# Side-chain replacements in a nanobody modelled against a YgaB family protein

The target was a YgaB family protein from *Ectobacillus*.

Target sequence: MNEFDRLVEAQLKTMDQLLDLQTTLERYQIAFRTGEDVAEKILDTKQQLQGIQELFEIQTKQIIESFERDQAVHT

Starting nanobody, numbered sequentially along the chain: QVQLVESGGGLVQAGGSLRLSCGASGTISEIDFFGWYRQASGKQRELVASILGEDANSYADSVKGRFTISRDNAKNTVYLQMNSLKPEDTAVYYCKAIDLEGKKFSQYWGQGTQVTVSS

A model of the two together, with the target as the first chain:
Amino acid sequence: MNEFDRLVEAQLKTMDQLLDLQTTLERYQIAFRTGEDVAEKILDTKQQLQGIQELFEIQTKQIIESFERDQAVHT
Amino acid sequence: QVQLVESGGGLVQAGGSLRLSCGASGTISEIDFFGWYRQASGKQRELVASILGEDANSYADSVKGRFTISRDNAKNTVYLQMNSLKPEDTAVYYCKAIDLEGKKFSQYWGQGTQVTVSS
Repeated sequence: MNEFDRLVEAQLKTMDQLLDLQTTLERYQIAFRTGEDVAEKILDTKQQLQGIQELFEIQTKQIIESFERDQAVHT
Repeated sequence: QVQLVESGGGLVQAGGSLRLSCGASGTISEIDFFGWYRQASGKQRELVASILGEDANSYADSVKGRFTISRDNAKNTVYLQMNSLKPEDTAVYYCKAIDLEGKKFSQYWGQGTQVTVSS
């Protein structure tokens, strides 16, 4: 499995986790509006979303660079 | 749970070198991202160098050719070799790790290590 394929697989895991965190944030935001004491959980989940969004951007850049390196070698 | 501890910072003259270490308690081989960040006084924290997976390295333009990130899974350690240091490299350097393989997304920060480059 080449570098491009490994990076894409890792980004698929990142997307799965991002979806899970978005769903978790939605559930906590609903709970907060109904009076539950979840403000700290909302902050923690937003911090996790910021971290995973940064990771996604880094992966995207590396995937593009990996693809460009492969084209340069095979052309 | 992973705990990160940075070491290797200090005072160095411009043109000198330092090697930063980030020791991880726990298994480093399952970590999907390691990054070195720095924060100069009064400025935002910035990504300096990163490893995705085992070997996909990336660098900020300001440090390309001078800094090298590496990992050693046997020692549970990530390194930043910093050569040709400049006064503008003065900052607190932080190590970050991200684990995507656990039951939840987990990100970890070290406490930071000061690097001071004198002219």

All structures and effects on binding described here were computed, and none was measured.

## 1. Position 105 in CDR3

The replacement p.Phe105Ser was predicted to destabilize the starting complex severely. Binder Phe105 had rested against target Leu21, Gln48, Gly51 and Ile52, with its backbone hydrogen-bonded to Gln17. The variant could not be placed reliably, probably because a small, polar serine cannot cover this largely nonpolar patch.

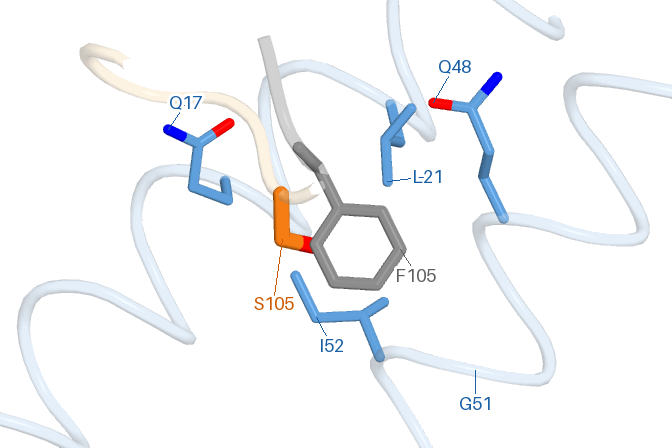
Close-up of p.Phe105Ser superimposed on the earlier pose, with the old side chain gray, the new one orange and target Gln17, Leu21, Gln48, Gly51 and Ile52 blue. The close-ups each come from a single predicted structure, whose polar contacts are dashed; the text follows the consensus of the predictions, so the two can differ.

## 2. Position 58 in CDR2

With p.Ser58Arg, predicted affinity was essentially unchanged, and the starting design was kept. The serine had touched and hydrogen-bonded to target Gln62. Arginine instead lay against target Lys61 and formed a salt bridge with Glu65, while binder Ala56 gained contact with Gln62. These gains and losses apparently cancelled.

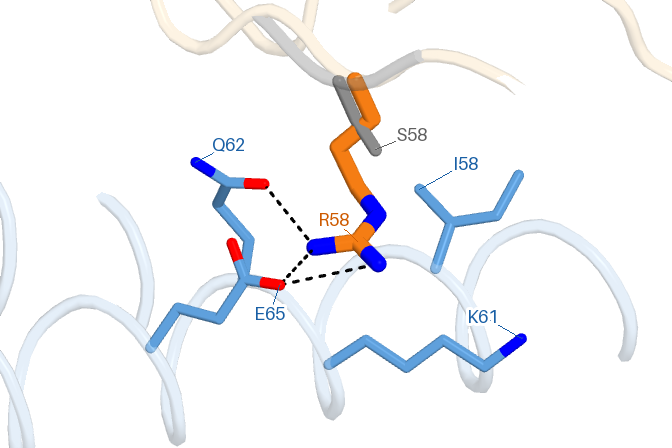
Close-up of p.Ser58Arg with target Ile58, Lys61, Gln62 and Glu65.

## 3. Positions 100 and 105 in CDR3

The p.Leu100Val/p.Phe105Leu variant was a much poorer predicted binder than the starting design. Binder Leu100 had contacted target Leu55 and, through its backbone, Gln17. No dependable binding arrangement emerged. Both replacements kept hydrophobic character but reduced size, suggesting that hydrophobicity alone was insufficient, although their effects could not be separated.

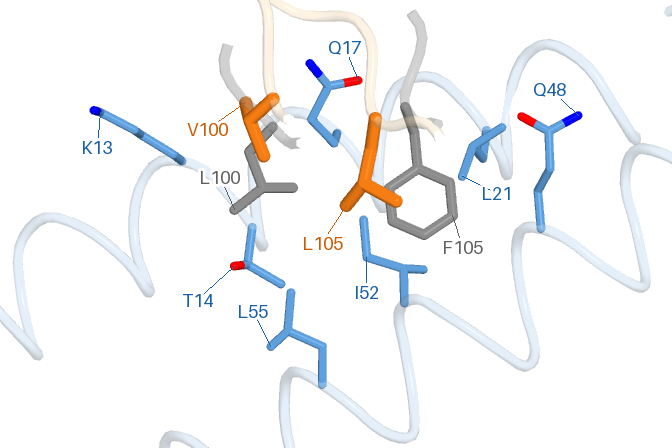
Close-up of p.Leu100Val/p.Phe105Leu superimposed on the earlier pose, with target residues including Gln17, Leu21, Ile52 and Leu55.

## 4. Position 58 in CDR2

The replacement p.Ser58Gly was predicted to improve binding and gave the best design so far. Glycine gave up the serine's hydrogen bond to target Gln62 and only grazed that residue. The contacts did not explain the gain, though glycine's small size or backbone freedom may have let the loop settle more comfortably.

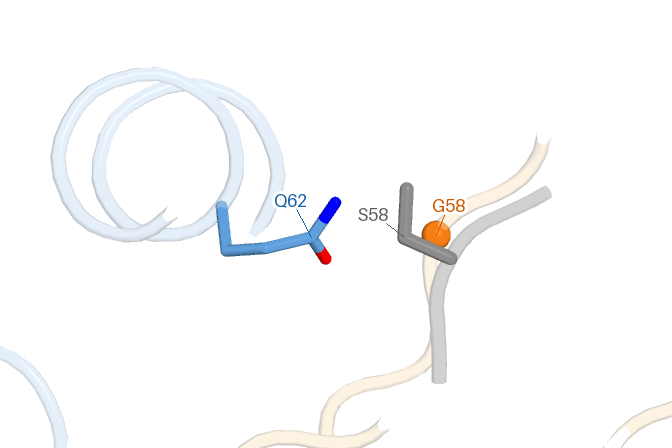
Close-up of p.Ser58Gly with target Gln62.

## 5. Positions 33 in CDR1 and 59 in CDR2

Added to the Gly58 design, p.Phe33Leu/p.Tyr59His lowered predicted affinity and was discarded. Leucine still met target Leu55 and Ile58, and histidine, like tyrosine, hardly reached target Lys61.

Elsewhere, the salt bridge from binder Glu101 to target Lys13 disappeared, as did the backbone hydrogen bond from binder Phe105 to target Gln17. These losses may have outweighed a new contact between binder Leu100 and target Gln17, and relief of the repulsion between binder Asp55 and target Glu3.

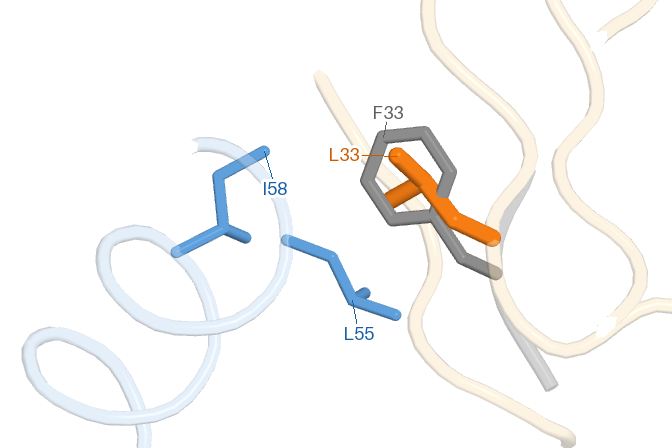
Close-up of p.Phe33Leu with target Leu55 and Ile58.

## 6. Position 105 in CDR3

On its own, p.Phe105Trp was expected to reduce affinity relative to the best design so far. Tryptophan preserved packing against target Gln17, Leu21, Gln48 and Ile52 and also touched Gly51, but the backbone hydrogen bond to Gln17 was lost. The larger ring may have displaced the backbone. Together with the serine result, this suggested a site closely matched to phenylalanine.

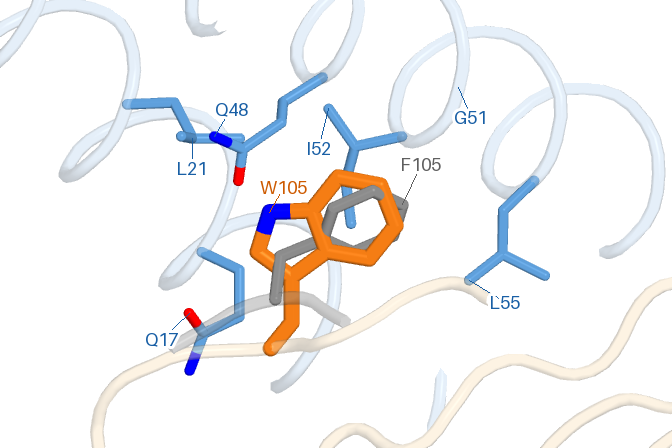
Close-up of p.Phe105Trp with target Gln17, Leu21, Gln48, Gly51, Ile52 and Leu55.

## 7. Positions 52 in CDR2 and 98 in CDR3

The pair p.Leu52Tyr/p.Ile98Leu was predicted to impair binding greatly. Binder Leu52 had nestled among target Leu7, Ile58, Gln59 and Gln62, and binder Ile98 had lain against target Leu55. The variant's position on the target was uncertain. Tyrosine may have crowded its site, or leucine's different branching may have spoiled the fit.

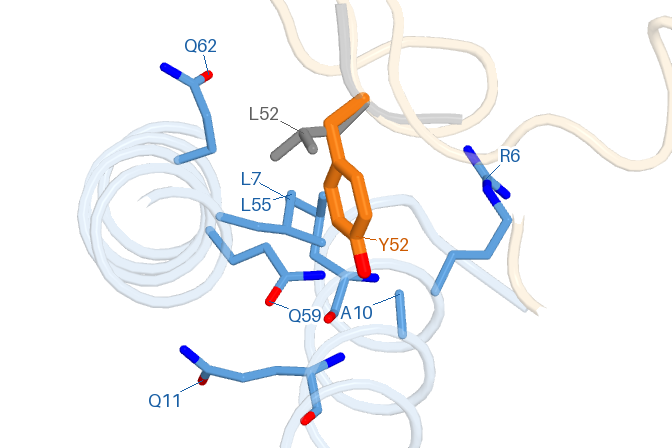
Close-up of p.Leu52Tyr superimposed on the earlier pose, with target residues including Leu7, Leu55, Gln59 and Gln62.

## 8. Positions 33 in CDR1 and 103 in CDR3

Predicted affinity was far lower with p.Phe33Val/p.Lys103Gly. Binder Phe33 had covered target Leu55 and Ile58, whereas binder Lys103 had only brushed target Gln17. No trustworthy model of the complex resulted. Lost hydrophobic coverage was a plausible cause, but glycine could also have loosened CDR3.

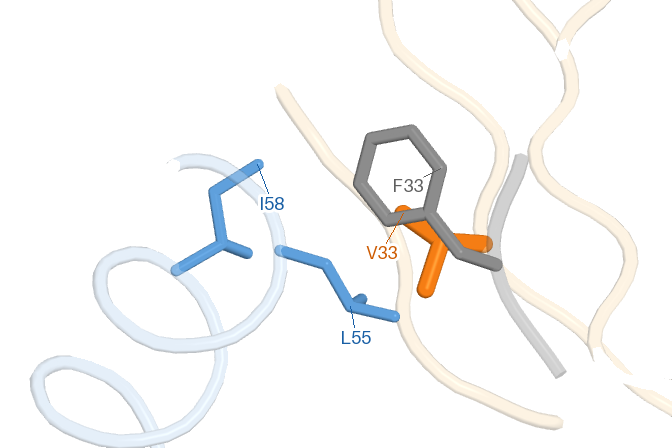
Close-up of p.Phe33Val with target Leu55 and Ile58.

## 9. Positions 105 and 107 in CDR3

The combination p.Phe105Tyr/p.Gln107Met was predicted to destabilize the complex markedly. Tyrosine retained target Gln48 and Ile52 but lost Leu21 and both the packing and backbone hydrogen bond with Gln17. Methionine, like the glutamine before it, made only marginal contact. The tyrosine hydroxyl may have been hard to accommodate, though it was not tested alone.

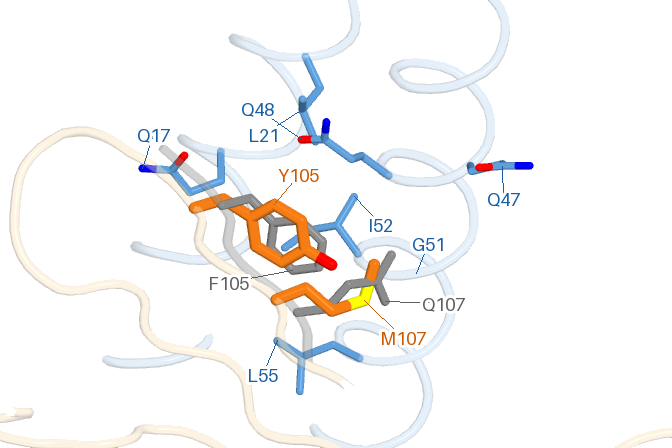
Close-up of p.Phe105Tyr/p.Gln107Met with target residues including Gln17, Leu21, Gln48, Gly51 and Ile52.

## 10. Position 101 in CDR3

The replacement p.Glu101Asp left predicted affinity about the same and was not adopted. The shorter aspartate maintained the salt bridge to target Lys13, although binder Phe105 no longer packed against target Gln17. Either acidic side chain seemed adequate here.

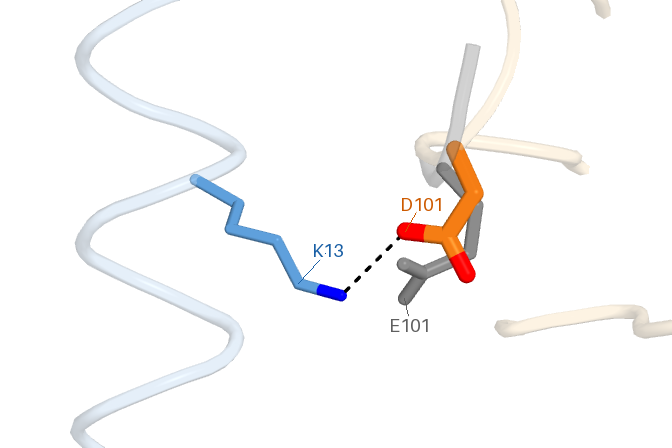
Close-up of p.Glu101Asp with target Lys13.

## 11. Position 58 in CDR2

Introducing p.Gly58Asn produced a poorer predicted binder than the best design so far. Where glycine had scarcely met target Gln62, asparagine touched both Lys61 and Gln62 and hydrogen-bonded to Lys61. As with serine and arginine, extra contacts did not match the apparent benefit of having no side chain.

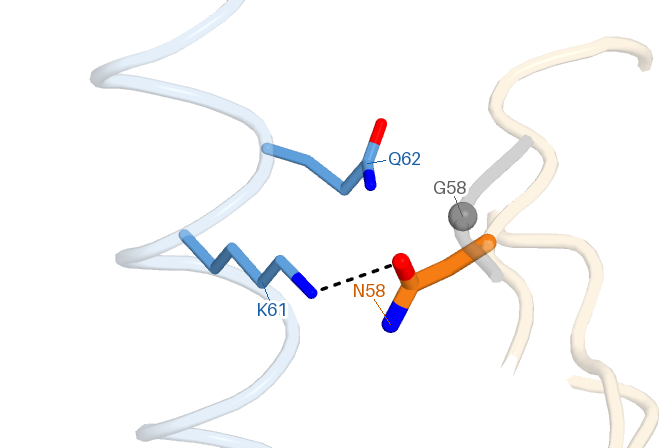
Close-up of p.Gly58Asn with target Lys61 and Gln62.

## 12. Positions 56 and 57 in CDR2

Together, p.Ala56Ser/p.Asn57Thr were expected to enhance affinity, and both joined Gly58 in the best design so far. Binder Ala56 had contacted target Leu7; serine instead lay against Glu3 and hydrogen-bonded to Glu3 and Gln62. Binder Thr57 formed a backbone hydrogen bond to target Gln62, which asparagine had only skimmed. These bonds plausibly suited this polar part of the target, but neither replacement could be credited alone.

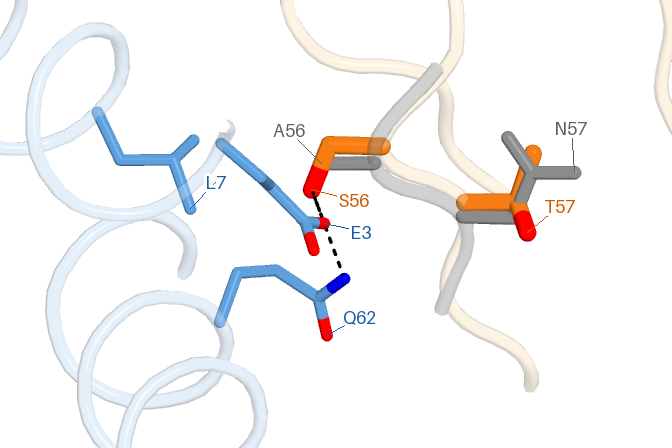
Close-up of p.Ala56Ser/p.Asn57Thr with target Glu3, Leu7 and Gln62.

## 13. Positions 55 and 58 in CDR2

Relative to the updated design, p.Asp55Glu/p.Gly58Tyr was predicted to impair binding. Glutamate preserved the aspartate's salt bridge to target Arg6, and tyrosine made only glancing contact with target Lys61 and Gln62. The result was consistent with a preference for glycine at binder position 58, although the longer acid may have contributed.

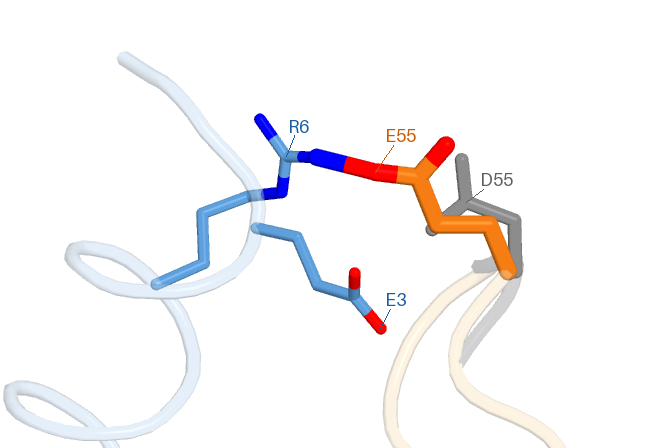
Close-up of p.Asp55Glu with target Glu3 and Arg6.

## 14. Positions 33 in CDR1 and 105 in CDR3

The p.Phe33Val/p.Phe105Trp variant had much lower predicted affinity than the best design so far. It could not be positioned with confidence, so its contacts were unknown. Shrinking the side chain over target Leu55 and Ile58 while enlarging the one over Leu21 and Ile52 may have disturbed both hydrophobic anchors.

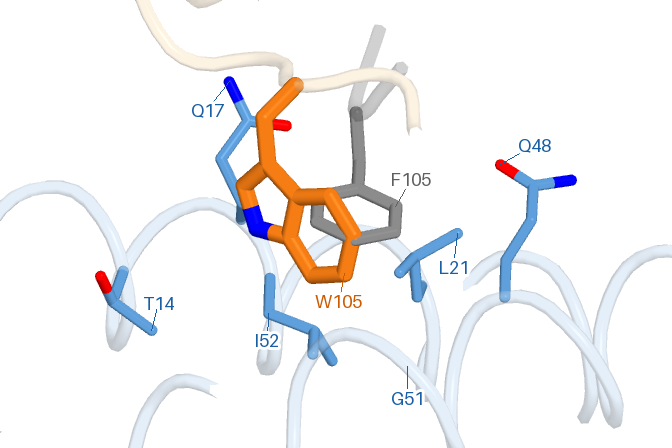
Close-up of p.Phe105Trp superimposed on the earlier pose, with target residues including Gln17, Leu21, Gln48 and Ile52.

## 15. Positions 32 in CDR1 and 105 in CDR3

Combining p.Asp32Gln/p.Phe105Trp was expected to reduce affinity sharply. Binder Asp32 had made no persistent contact, and glutamine only grazed target Leu55. Tryptophan left target Leu21 and Gly51, met Leu55, and moved its backbone hydrogen bond from Gln17 to Gln48.

Binder Gln107 gained contact with target Gly51, but binder Leu100 lost target Leu55 and the Glu101 salt bridge to target Lys13 broke. The disruption thus appeared to extend along CDR3.

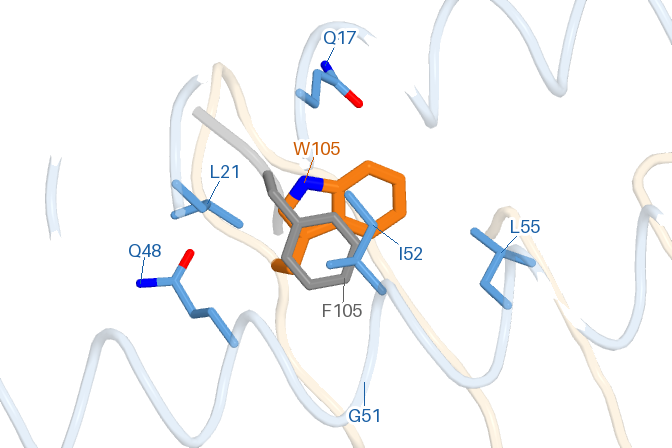
Close-up of p.Phe105Trp with target Gln17, Leu21, Gln48, Gly51, Ile52 and Leu55.

## 16. Positions 29 in CDR1 and 104 in CDR3

The pair p.Ser29Asp/p.Lys104Arg had no appreciable effect on predicted affinity and was not retained. Neither residue at binder position 29 engaged the target consistently. Binder Lys104 had lightly touched target Gln17 and Gln48, and arginine only brushed Gln17. Both positions were peripheral, which probably explained their tolerance.

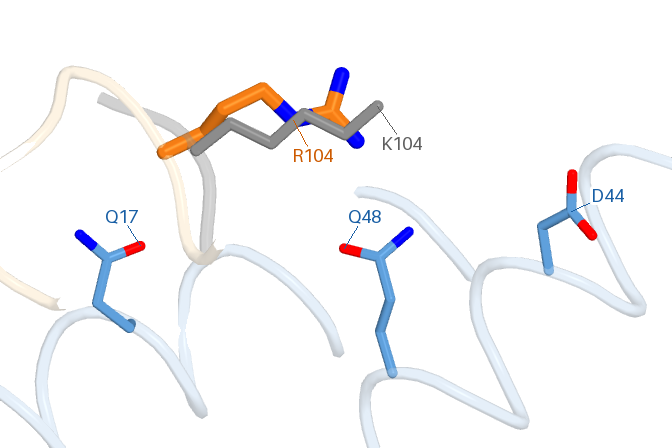
Close-up of p.Lys104Arg with target Gln17, Asp44 and Gln48.

## 17. Positions 33 in CDR1 and 103 in CDR3

Tested in the design carrying Ser56 and Thr57, p.Phe33Val/p.Lys103Gly gave a far poorer predicted binder. Valine reached target Leu55 but no longer Ile58, while glycine, like lysine, stayed marginal to target Gln17. Binder Phe105 lost its packing against target Gln17 and Leu21. A new backbone hydrogen bond from binder Tyr59 to target Lys61 apparently did not compensate for the thinner packing.

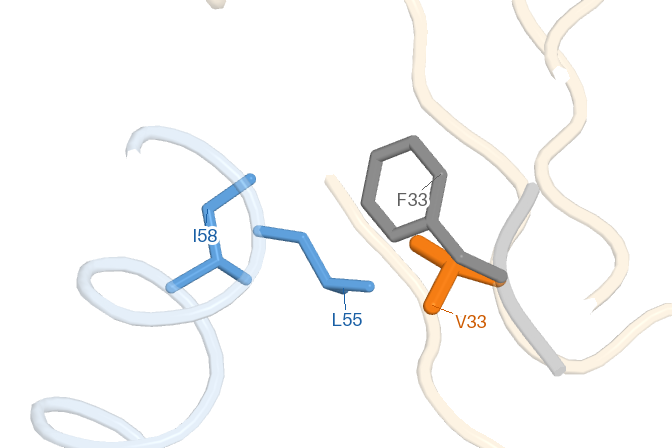
Close-up of p.Phe33Val with target Leu55 and Ile58.

## The resulting design

The best design overall came from trial 12 and carried p.Ala56Ser/p.Asn57Thr/p.Ser58Gly, all in CDR2. Its predicted affinity was much higher than that of the starting nanobody, and its interface was modelled with moderate confidence.

Final sequence: QVQLVESGGGLVQAGGSLRLSCGASGTISEIDFFGWYRQASGKQRELVASILGEDSTGYADSVKGRFTISRDNAKNTVYLQMNSLKPEDTAVYYCKAIDLEGKKFSQYWGQGTQVTVSS

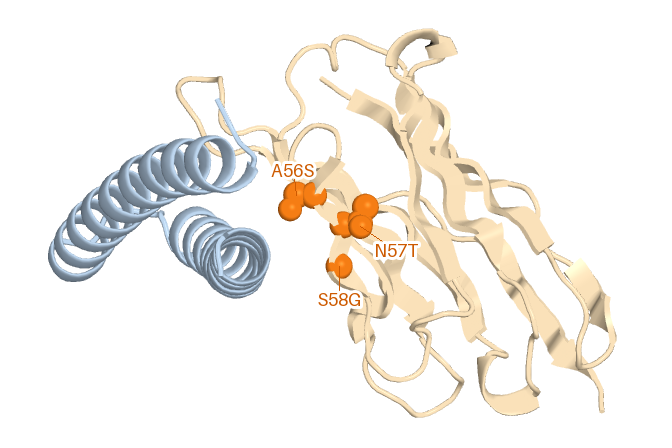
The whole final complex, with the target pale blue, the binder pale orange and the side chains that differ from the start shown as orange spheres.

## What the predictions favored against this target

The predictions favored closely fitted hydrophobic side chains against the target's helices. Binder Phe105 covered the patch around target Leu21, Gly51 and Ile52, and every variant replacing it fared worse. Target Leu55 and Ile58 were covered jointly by binder Phe33, Leu47, Leu52, Ile98 and Leu100. Replacements in this group were unfavorable, although all were tested in pairs.

Around this core, the models retained complementary polar groups: binder Asp55 opposite target Arg6, an acid at binder position 101 opposite target Lys13, and binder Tyr37 and Lys96 at target Glu54, the latter two never varied. The backbones of binder Gly102 and Phe105 hydrogen-bonded to target Gln17. Near target Glu3 and Gln62, the preferred CDR2 combined small hydrogen-bonding residues, Ser56 and Thr57, with Gly58.

The predictions argued against shrinking binder Phe33, altering Phe105 in either direction of size, or restoring a side chain at position 58 merely to add contacts.